Target, a methylated-DNA--[protein]-cysteine S-methyltransferase from Actinomycetes (possibly one domain of it): MHSTITTPDGPFTIIADDRWVLASGWTADPKALGGLIHPRLRAGLQPTGAELVMRQAVEAVDAYYAGDVEAPSTVPVRQQSGPYRERAWETLRLVKPGNPVSYTEFAQRSGSPAAVRAAAGACARNAAALFVPCHRVLRADGTLGGFRYGPELKRRLLDRELR

Starting design, a 93-residue minibinder: QEELSDEEEIEIIAEYFEENYPEITKGFSEEDLADLLEDVMEDPDYYPTYEAFRRRFREEGGSLPPDIREAFLHFLLPGDESEDAWLEEFAQQ

Predicted structure:
Amino acid sequence: MHSTITTPDGPFTIIADDRWVLASGWTADPKALGGLIHPRLRAGLQPTGAELVMRQAVEAVDAYYAGDVEAPSTVPVRQQSGPYRERAWETLRLVKPGNPVSYTEFAQRSGSPAAVRAAAGACARNAAALFVPCHRVLRADGTLGGFRYGPELKRRLLDRELR
Amino acid sequence: QEELSDEEEIEIIAEYFEENYPEITKGFSEEDLADLLEDVMEDPDYYPTYEAFRRRFREEGGSLPPDIREAFLHFLLPGDESEDAWLEEFAQQ
């Protein structure tokens, strides 16, 4: 099940099953977004039956833009990969708004301090933007690093979370 | 023999490292290693090093001299900058 809502940063699409958000991002194209979901999770998607999770997710995005920057952290999310990457995504959900971390600090928190490349890969492959806040990871020198939806949007999200 | 797709080759290389270097790859499953290899292959800063490695991996029939495989594994899972100096020399040859 997917839904596209309007935000101050443009259209935002959410894909969910009956229990979890599986993907999300600033795009109006649910097909491209669905391509980010692990095939095993994608195979379980239905056209309907996700109404409760979708309502939670939409309300959380609306609340985020209304100033409750913690709201997305409460939404159930599921992504599938190997144990390291899944732990990295779990760690990413603990990074508080307004308190971004470096890629090095994120790797330390994910349990493998030297694995900065693997930590960056978890950010790059994140299917569930905003709910898994990969925009909160920066380079150690304070520059933004990569972000699927572009550096200008990454900066706007970070600025909003300082408000 | 049929040529392997990039995805098939990545899985073979990931399995190789998981099986042969369990003490170094601890905490990284075969799927995690495959994801890292795919990230390296898609990064223009690191793709030449991956391409040199995969070419040598194929030439040796899927088995490499110990110094080459350990150096690439340290490139894939970096510990500190001193290990990158060897890879710079490797890439120049």

The site on the target comprised the helical residues Pro83, Tyr84, Arg85, Arg87, Val116, Arg117, Ala118, Gly121 and Arg125, with His38, Ser81, Gly82, Gly111, Ser112, Ala114 and Ala115 in loops. The binder met it with helix 2, the loop before that helix, and helix 4. All structures and binding effects described here were predicted by computation, and none was measured.

Every mutation was made in the binder, on the best design so far, called the parent sequence.

## Variant 1: S29M and F75D

Ser29, in the binder's loop, rested against target Pro83, while the backbone of Phe75 in helix 4 hydrogen-bonded to target Arg117. Computed binding went down sharply. The variant could not be placed reliably on the target, so the contacts offered no explanation. Methionine may have crowded the loop, or aspartate may have unsettled helix 4.

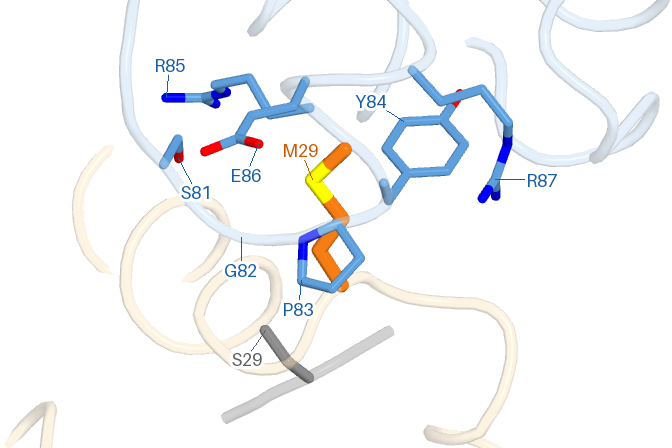
S29M laid onto the parent's pose near target Ser81 to Arg87, with the old side chain gray, the new one orange and target residues blue. Here and below, any dashes link polar atoms that lie close in one sampled model; only those that persist from model to model count as bonds in the text.

## Variant 2: F28L and E31L

The loop residue Phe28 lay against target Tyr84, Ala115 and Ala118, and Glu31 in helix 2 touched target Ser81 and Gly82. The pair was predicted to impair binding. Again no dependable pose emerged. Leucine may have covered the nonpolar patch less well than a flat ring, though the lost charge at position 31 could also have mattered.

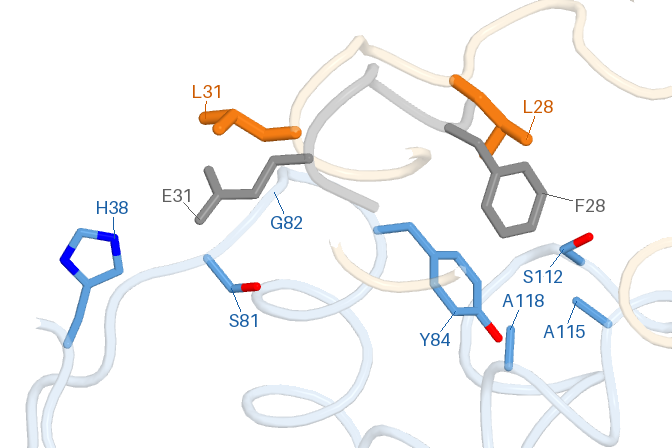
F28L and E31L with target Ser81, Gly82, Tyr84, Ala115 and Ala118.

## Variant 3: L64M and P78E

Leu64 sat in a loop without lasting target contact, and Pro78 in helix 4 leaned on target Arg117. Computed binding went up by a large margin, and this variant became the parent sequence.

Met64 stayed clear of the target. Glu78 touched target Ala114, and binder Leu77 gained hydrogen bonds from its backbone to those of target Arg117 and Ala118. Removing proline's constraining ring may have let the chain settle there, with the added negative charge suiting an arginine-rich surface. A contribution from Met64 could not be excluded.

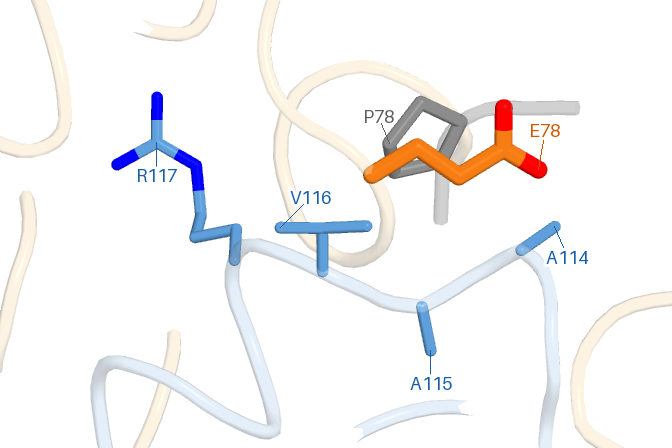
P78E beside target Ala114, Ala115, Val116 and Arg117.

## Variant 4: F75Q and E78Q

Phe75 now both contacted target Arg117 and hydrogen-bonded to it through the backbone, while Glu78 touched target Ala114. The two glutamines were predicted to impair binding. Gln75 kept the hydrogen bond but lost the packing, Gln78 still reached Ala114, and binder Tyr46 moved against Arg117. Losing either the ring or the negative charge near that arginine could have been responsible.

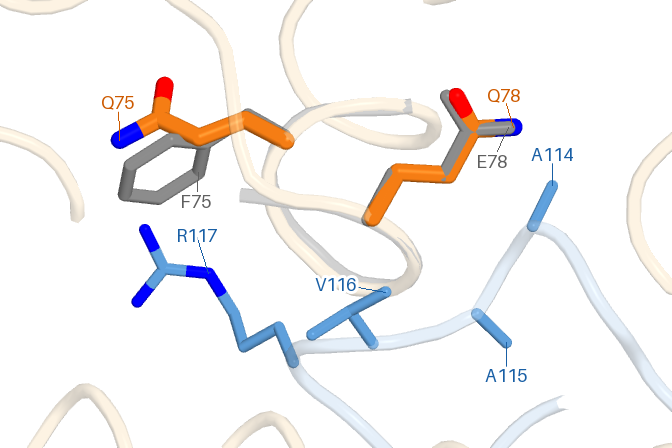
E78Q and F75Q along target Ala114 to Arg117.

## Variant 5: G27Q and E83W

Gly27, in the binder's loop, only grazed target Tyr84, and Glu83 in helix 5 lay against target Val116. Computed binding fell steeply. Gln27 hydrogen-bonded to target Arg87 and, backbone to backbone, to Tyr84. However, Trp83 found no stable partner, and binder Phe28 lost its contacts with target Ser112 and Ala115. The new bonds may have come at the price of a poorly seated Phe28.

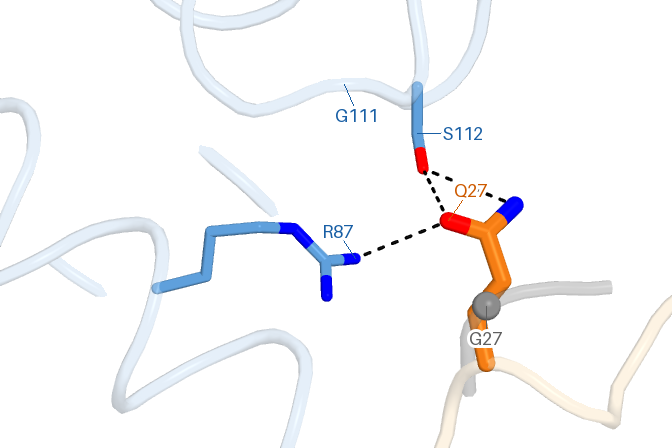
G27Q near target Arg87, Gly111 and Ser112.

## Variant 6: E42Y and L77I

Glu42 in helix 2 formed a salt bridge with target Arg125, and Leu77 made its backbone bonds to target Arg117 and Ala118. Computed binding was essentially unchanged, and the parent sequence was retained. Tyr42 lost touch with the target, while Ile77 preserved both bonds and added contact with target Ala115. Either the salt bridge mattered little or gains around Ile77 offset its loss.

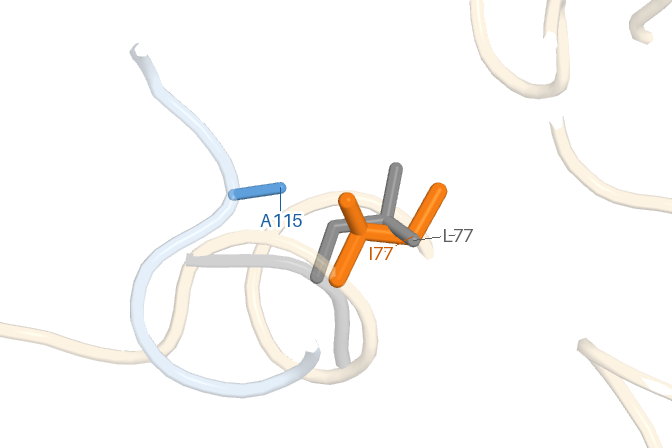
L77I next to target Ala115.

## Variant 7: D39H and W86Y

Asp39 in helix 2 formed salt bridges with target Arg85 and Arg125, and Trp86 in helix 5 rested on target Arg117. These mutations were predicted to impair binding severely. Tyr86 still met Arg117, but His39 held neither of its arginines, and the binder's loop lost contacts with target Pro83, Ser112 and Ala115. A mostly neutral histidine was probably a poor substitute for a carboxylate between two positive charges.

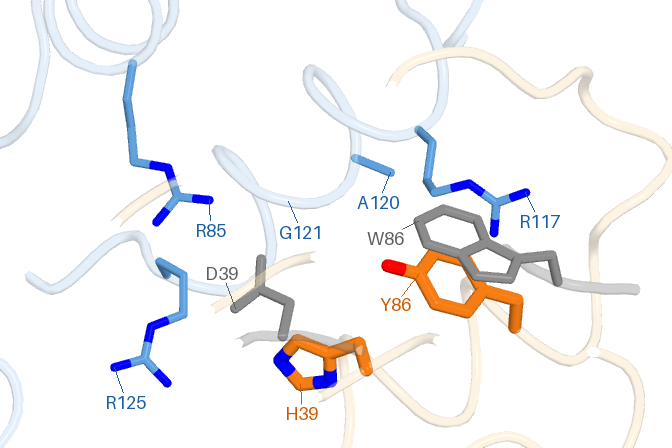
D39H and W86Y with target Arg85, Arg117 and Arg125.

## Variant 8: F28V and D35N

Phe28 covered target Tyr84, Ser112, Ala115 and Ala118, and Asp35 in helix 2 hydrogen-bonded to target Ser81. Computed binding dropped a long way. Asn35 kept that bond and touched target Arg85, but Val28 scarcely reached the patch, and binder Leu77 lost its backbone bond to Ala118. As in variant 2, a smaller residue at position 28 seemed insufficient, although neutralizing position 35 may have added to the cost.

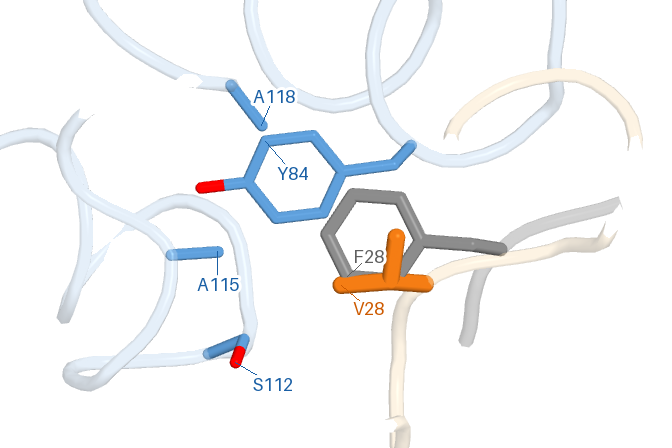
F28V facing target Tyr84, Ser112, Ala115 and Ala118.

## Variant 9: G27D and V40M

Gly27 made only glancing contact with target Tyr84, as did Val40 in helix 2 with target Arg117. The combination was predicted to improve binding and was carried forward as the parent sequence.

Asp27 hydrogen-bonded to target Ser112, whereas Met40 had no persistent target contact. Unlike Gln27 in variant 5, the shorter aspartate added a bond with Phe28 still in place. That may explain the gain, though Met40 could have helped within the binder.

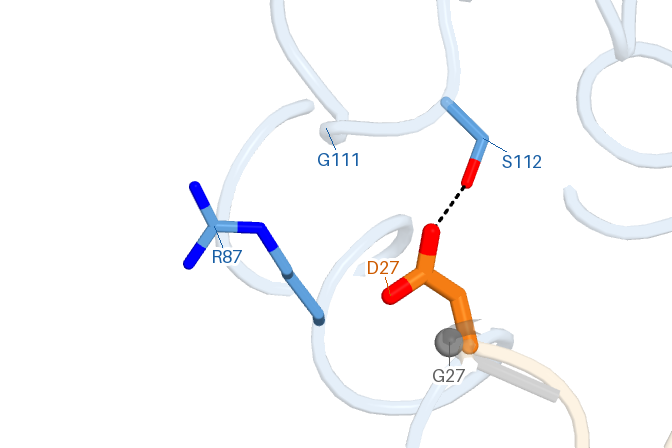
G27D among target Arg87, Gly111 and Ser112.

## Variant 10: D35Y and L36I

In helix 2, Asp35 hydrogen-bonded to target Ser81 and Leu36 sat against target Ala118. Computed binding went down markedly. Ile36 maintained its contact, but Tyr35 merely rested on Ser81, and binder Leu77 lost its backbone bond to Ala118. A bulky neutral ring probably suited this polar spot poorly, and isoleucine's branching close to the backbone may also have shifted the fit.

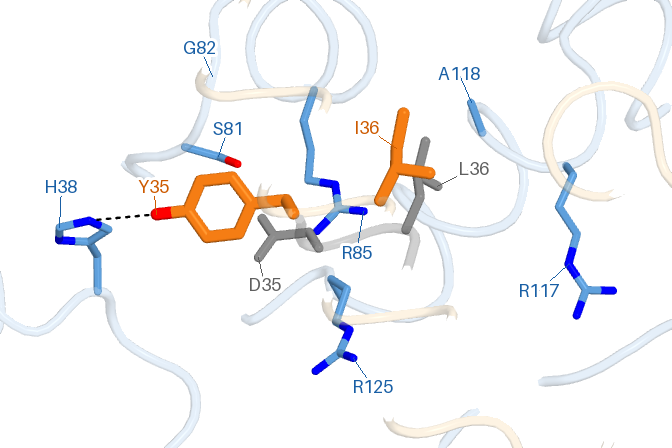
D35Y and L36I with target Ser81, Gly82, Arg85 and Ala118.

## Variant 11: E42N and E78S

In this parent sequence Glu42 only brushed target Arg125, and Glu78 touched target Ala114. A large fall in computed binding followed. Asn42 made no lasting contact. The backbone of Ser78 hydrogen-bonded to target Arg117, and binder Asp84 gained a salt bridge to it, but Leu77 again lost its bond to target Ala118. Since Glu42 had been replaced without net cost in variant 6, losing Glu78 was the likelier cause.

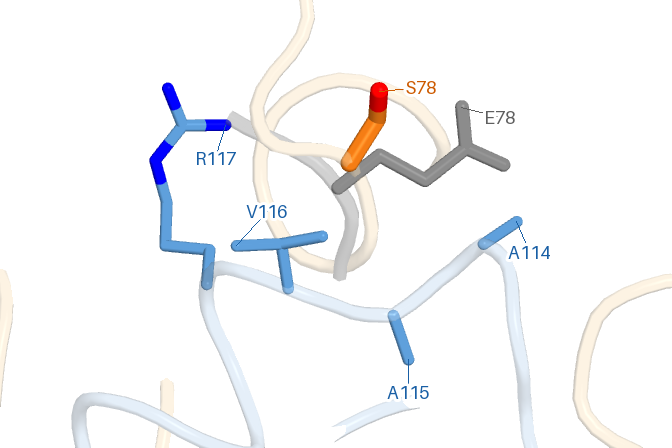
E78S beside target Ala114 to Arg117.

## Variant 12: D35E and H74R

Asp35 held its hydrogen bond to target Ser81, while His74 in helix 4 had no regular target partner. Computed binding went up, making this variant the new parent sequence.

Glu35 kept the bond, packed against Ser81 and added a hydrogen bond to the backbone of target Gly82. Binder Glu31 gave up its own contact with Ser81, and Arg74 stayed off the target. An extra methylene probably let the carboxylate reach further along the target loop, though the two mutations were not tested separately.

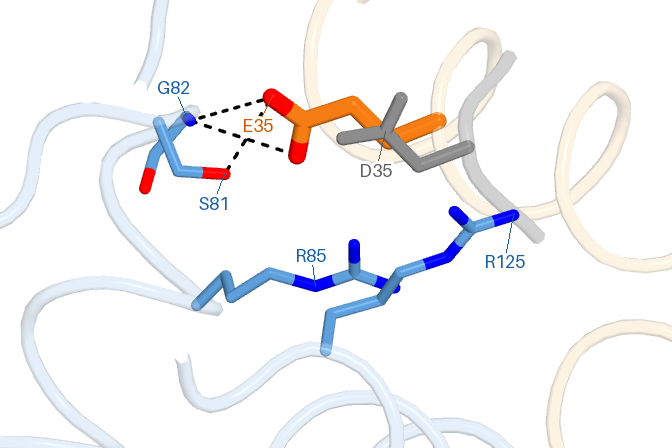
D35E with target Ser81, Gly82, Arg85 and Arg125.

## Variant 13: D39E and M40W

Asp39 bridged target Arg85 and Arg125, and Met40 lightly touched target Arg117. Enlarging both was predicted to impair binding. Glu39 kept both salt bridges and Trp40 lay against Arg117, which now hydrogen-bonded to the backbone of binder Phe75 instead of Leu76. Binder Glu35 lost its bond to target Gly82. The added bulk may have nudged neighboring residues out of position.

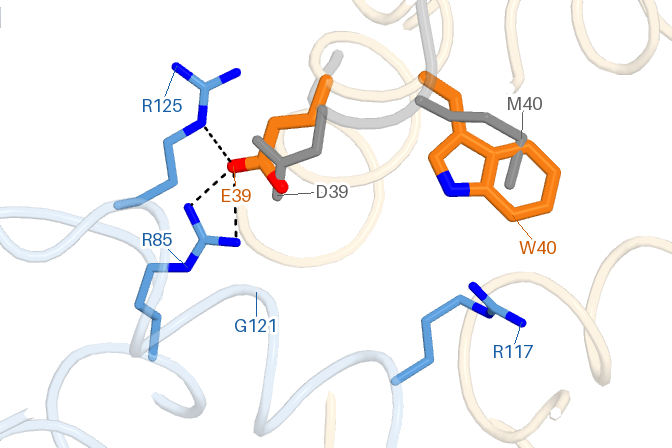
D39E and M40W with target Arg85, Arg117, Gly121 and Arg125.

## Variant 14: D32Y and F75Y

Asp32 in helix 2 nestled against target Gly82, Pro83 and Tyr84 and hydrogen-bonded to the backbone of Tyr84 and Arg85. Phe75 only skimmed target Arg117. Computed binding went down heavily, and the complex had no trustworthy pose. Aspartate is well suited to capping the exposed backbone NH groups at the start of a helix, and tyrosine probably could neither fit there nor take over that role.

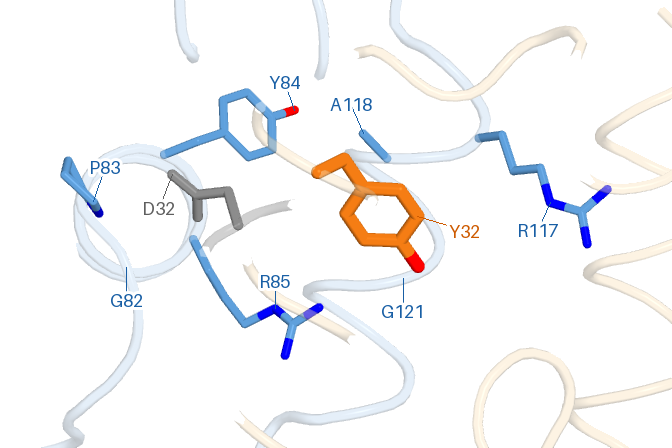
D32Y near target Gly82, Pro83, Tyr84 and Arg85.

## Variant 15: F75P and L76I

In helix 4, Phe75 had marginal contact with target Arg117, and the backbone of Leu76 hydrogen-bonded to it. The pair was predicted to impair binding greatly. The bond passed to Pro75, and Ile76 hardly touched target Arg117 and Ala118. Binder helix 5 gained contacts, including a salt bridge from Asp84 to target Arg139. These changes did not clearly explain the loss, but proline may have distorted helix 4.

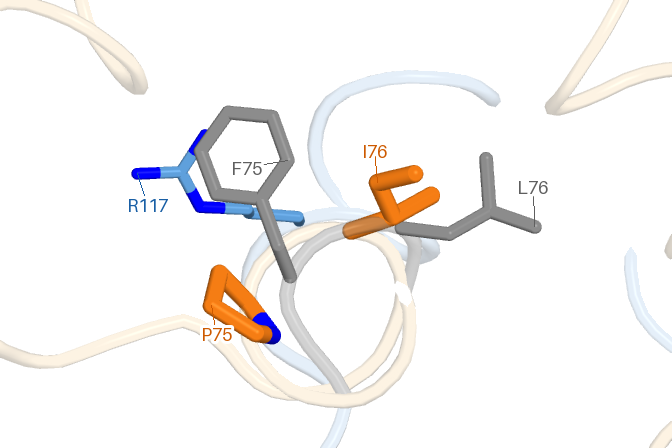
L76I and F75P next to target Arg117.

## Variant 16: D39Y and L76Y

Asp39 paired with target Arg85 and Arg125, and Leu76 supplied its backbone bond to target Arg117. With tyrosine at both positions, computed binding went far down. No reliable pose was available to inspect. Removing the charge between the arginines was a plausible cause, as in variant 7, and Tyr76 may also have crowded helix 4.

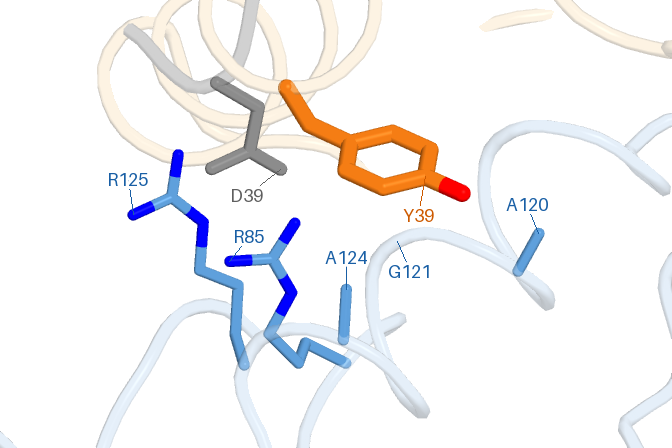
D39Y near target Arg85, Gly121 and Arg125.

## Variant 17: D39A and Y46Q

Asp39 made the same two salt bridges, while Tyr46 in helix 3 just reached target Arg117. The variant was predicted to impair binding substantially. Neither new residue kept a target contact. Binder Glu35 formed a salt bridge with target Arg85 but lost its packing against Ser81. Because even a small replacement at position 39 fared poorly, the missing charge seemed a better explanation than crowding.

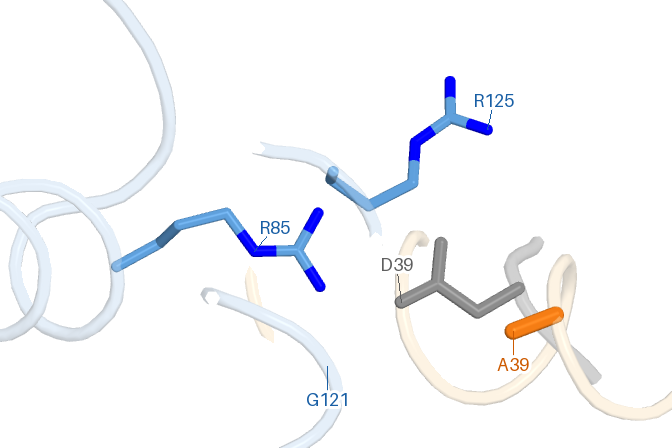
D39A facing target Arg85, Gly121 and Arg125.

## The final design

Variant 12 was the best overall, combining L64M and P78E, G27D and V40M, and D35E and H74R. Its computed binding was far above that of the starting design, and its interface was modelled with confidence.

Final sequence: QEELSDEEEIEIIAEYFEENYPEITKDFSEEDLAELLEDMMEDPDYYPTYEAFRRRFREEGGSMPPDIREAFLRFLLEGDESEDAWLEEFAQQ

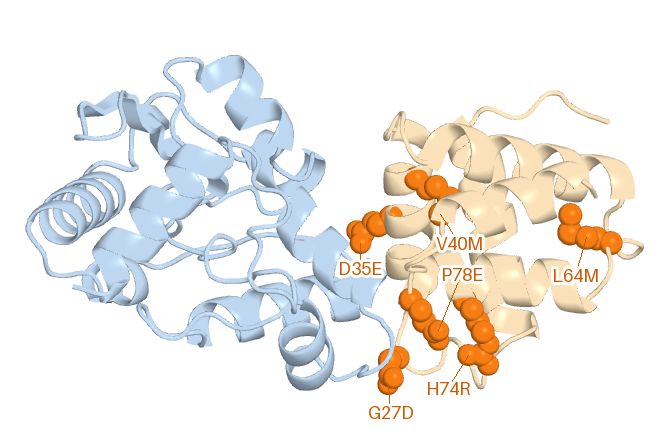
The final complex, with the target pale blue, the binder pale orange and side chains that differ from the start shown as orange spheres.

## What this target wants

The predictions favored an acidic face on binder helix 2: Asp32 to cap the target backbone at Tyr84 and Arg85, Glu35 to reach target Ser81 and Gly82, and Asp39 between target Arg85 and Arg125. The charge on binder Glu42 appeared less important. In the preceding loop, they favored a large aromatic residue, Phe28, over target Tyr84, Ala115 and Ala118, with Asp27 beside target Ser112.

In helix 4, the predictions favored the backbone of Leu76 and Leu77 bonding to the target at Arg117 and Ala118, followed by glutamate at position 78. Leucine and isoleucine both appeared acceptable at position 77.

Because mutations came in pairs, each single-position preference remained an inference. The predictions argued against shrinking Phe28, removing the charge at 39 or 78, placing bulky rings at 32 or 35, and putting polar residues or proline at 75. They also disfavored new contacts gained at the expense of the Phe28 patch or the backbone bonds of helix 4.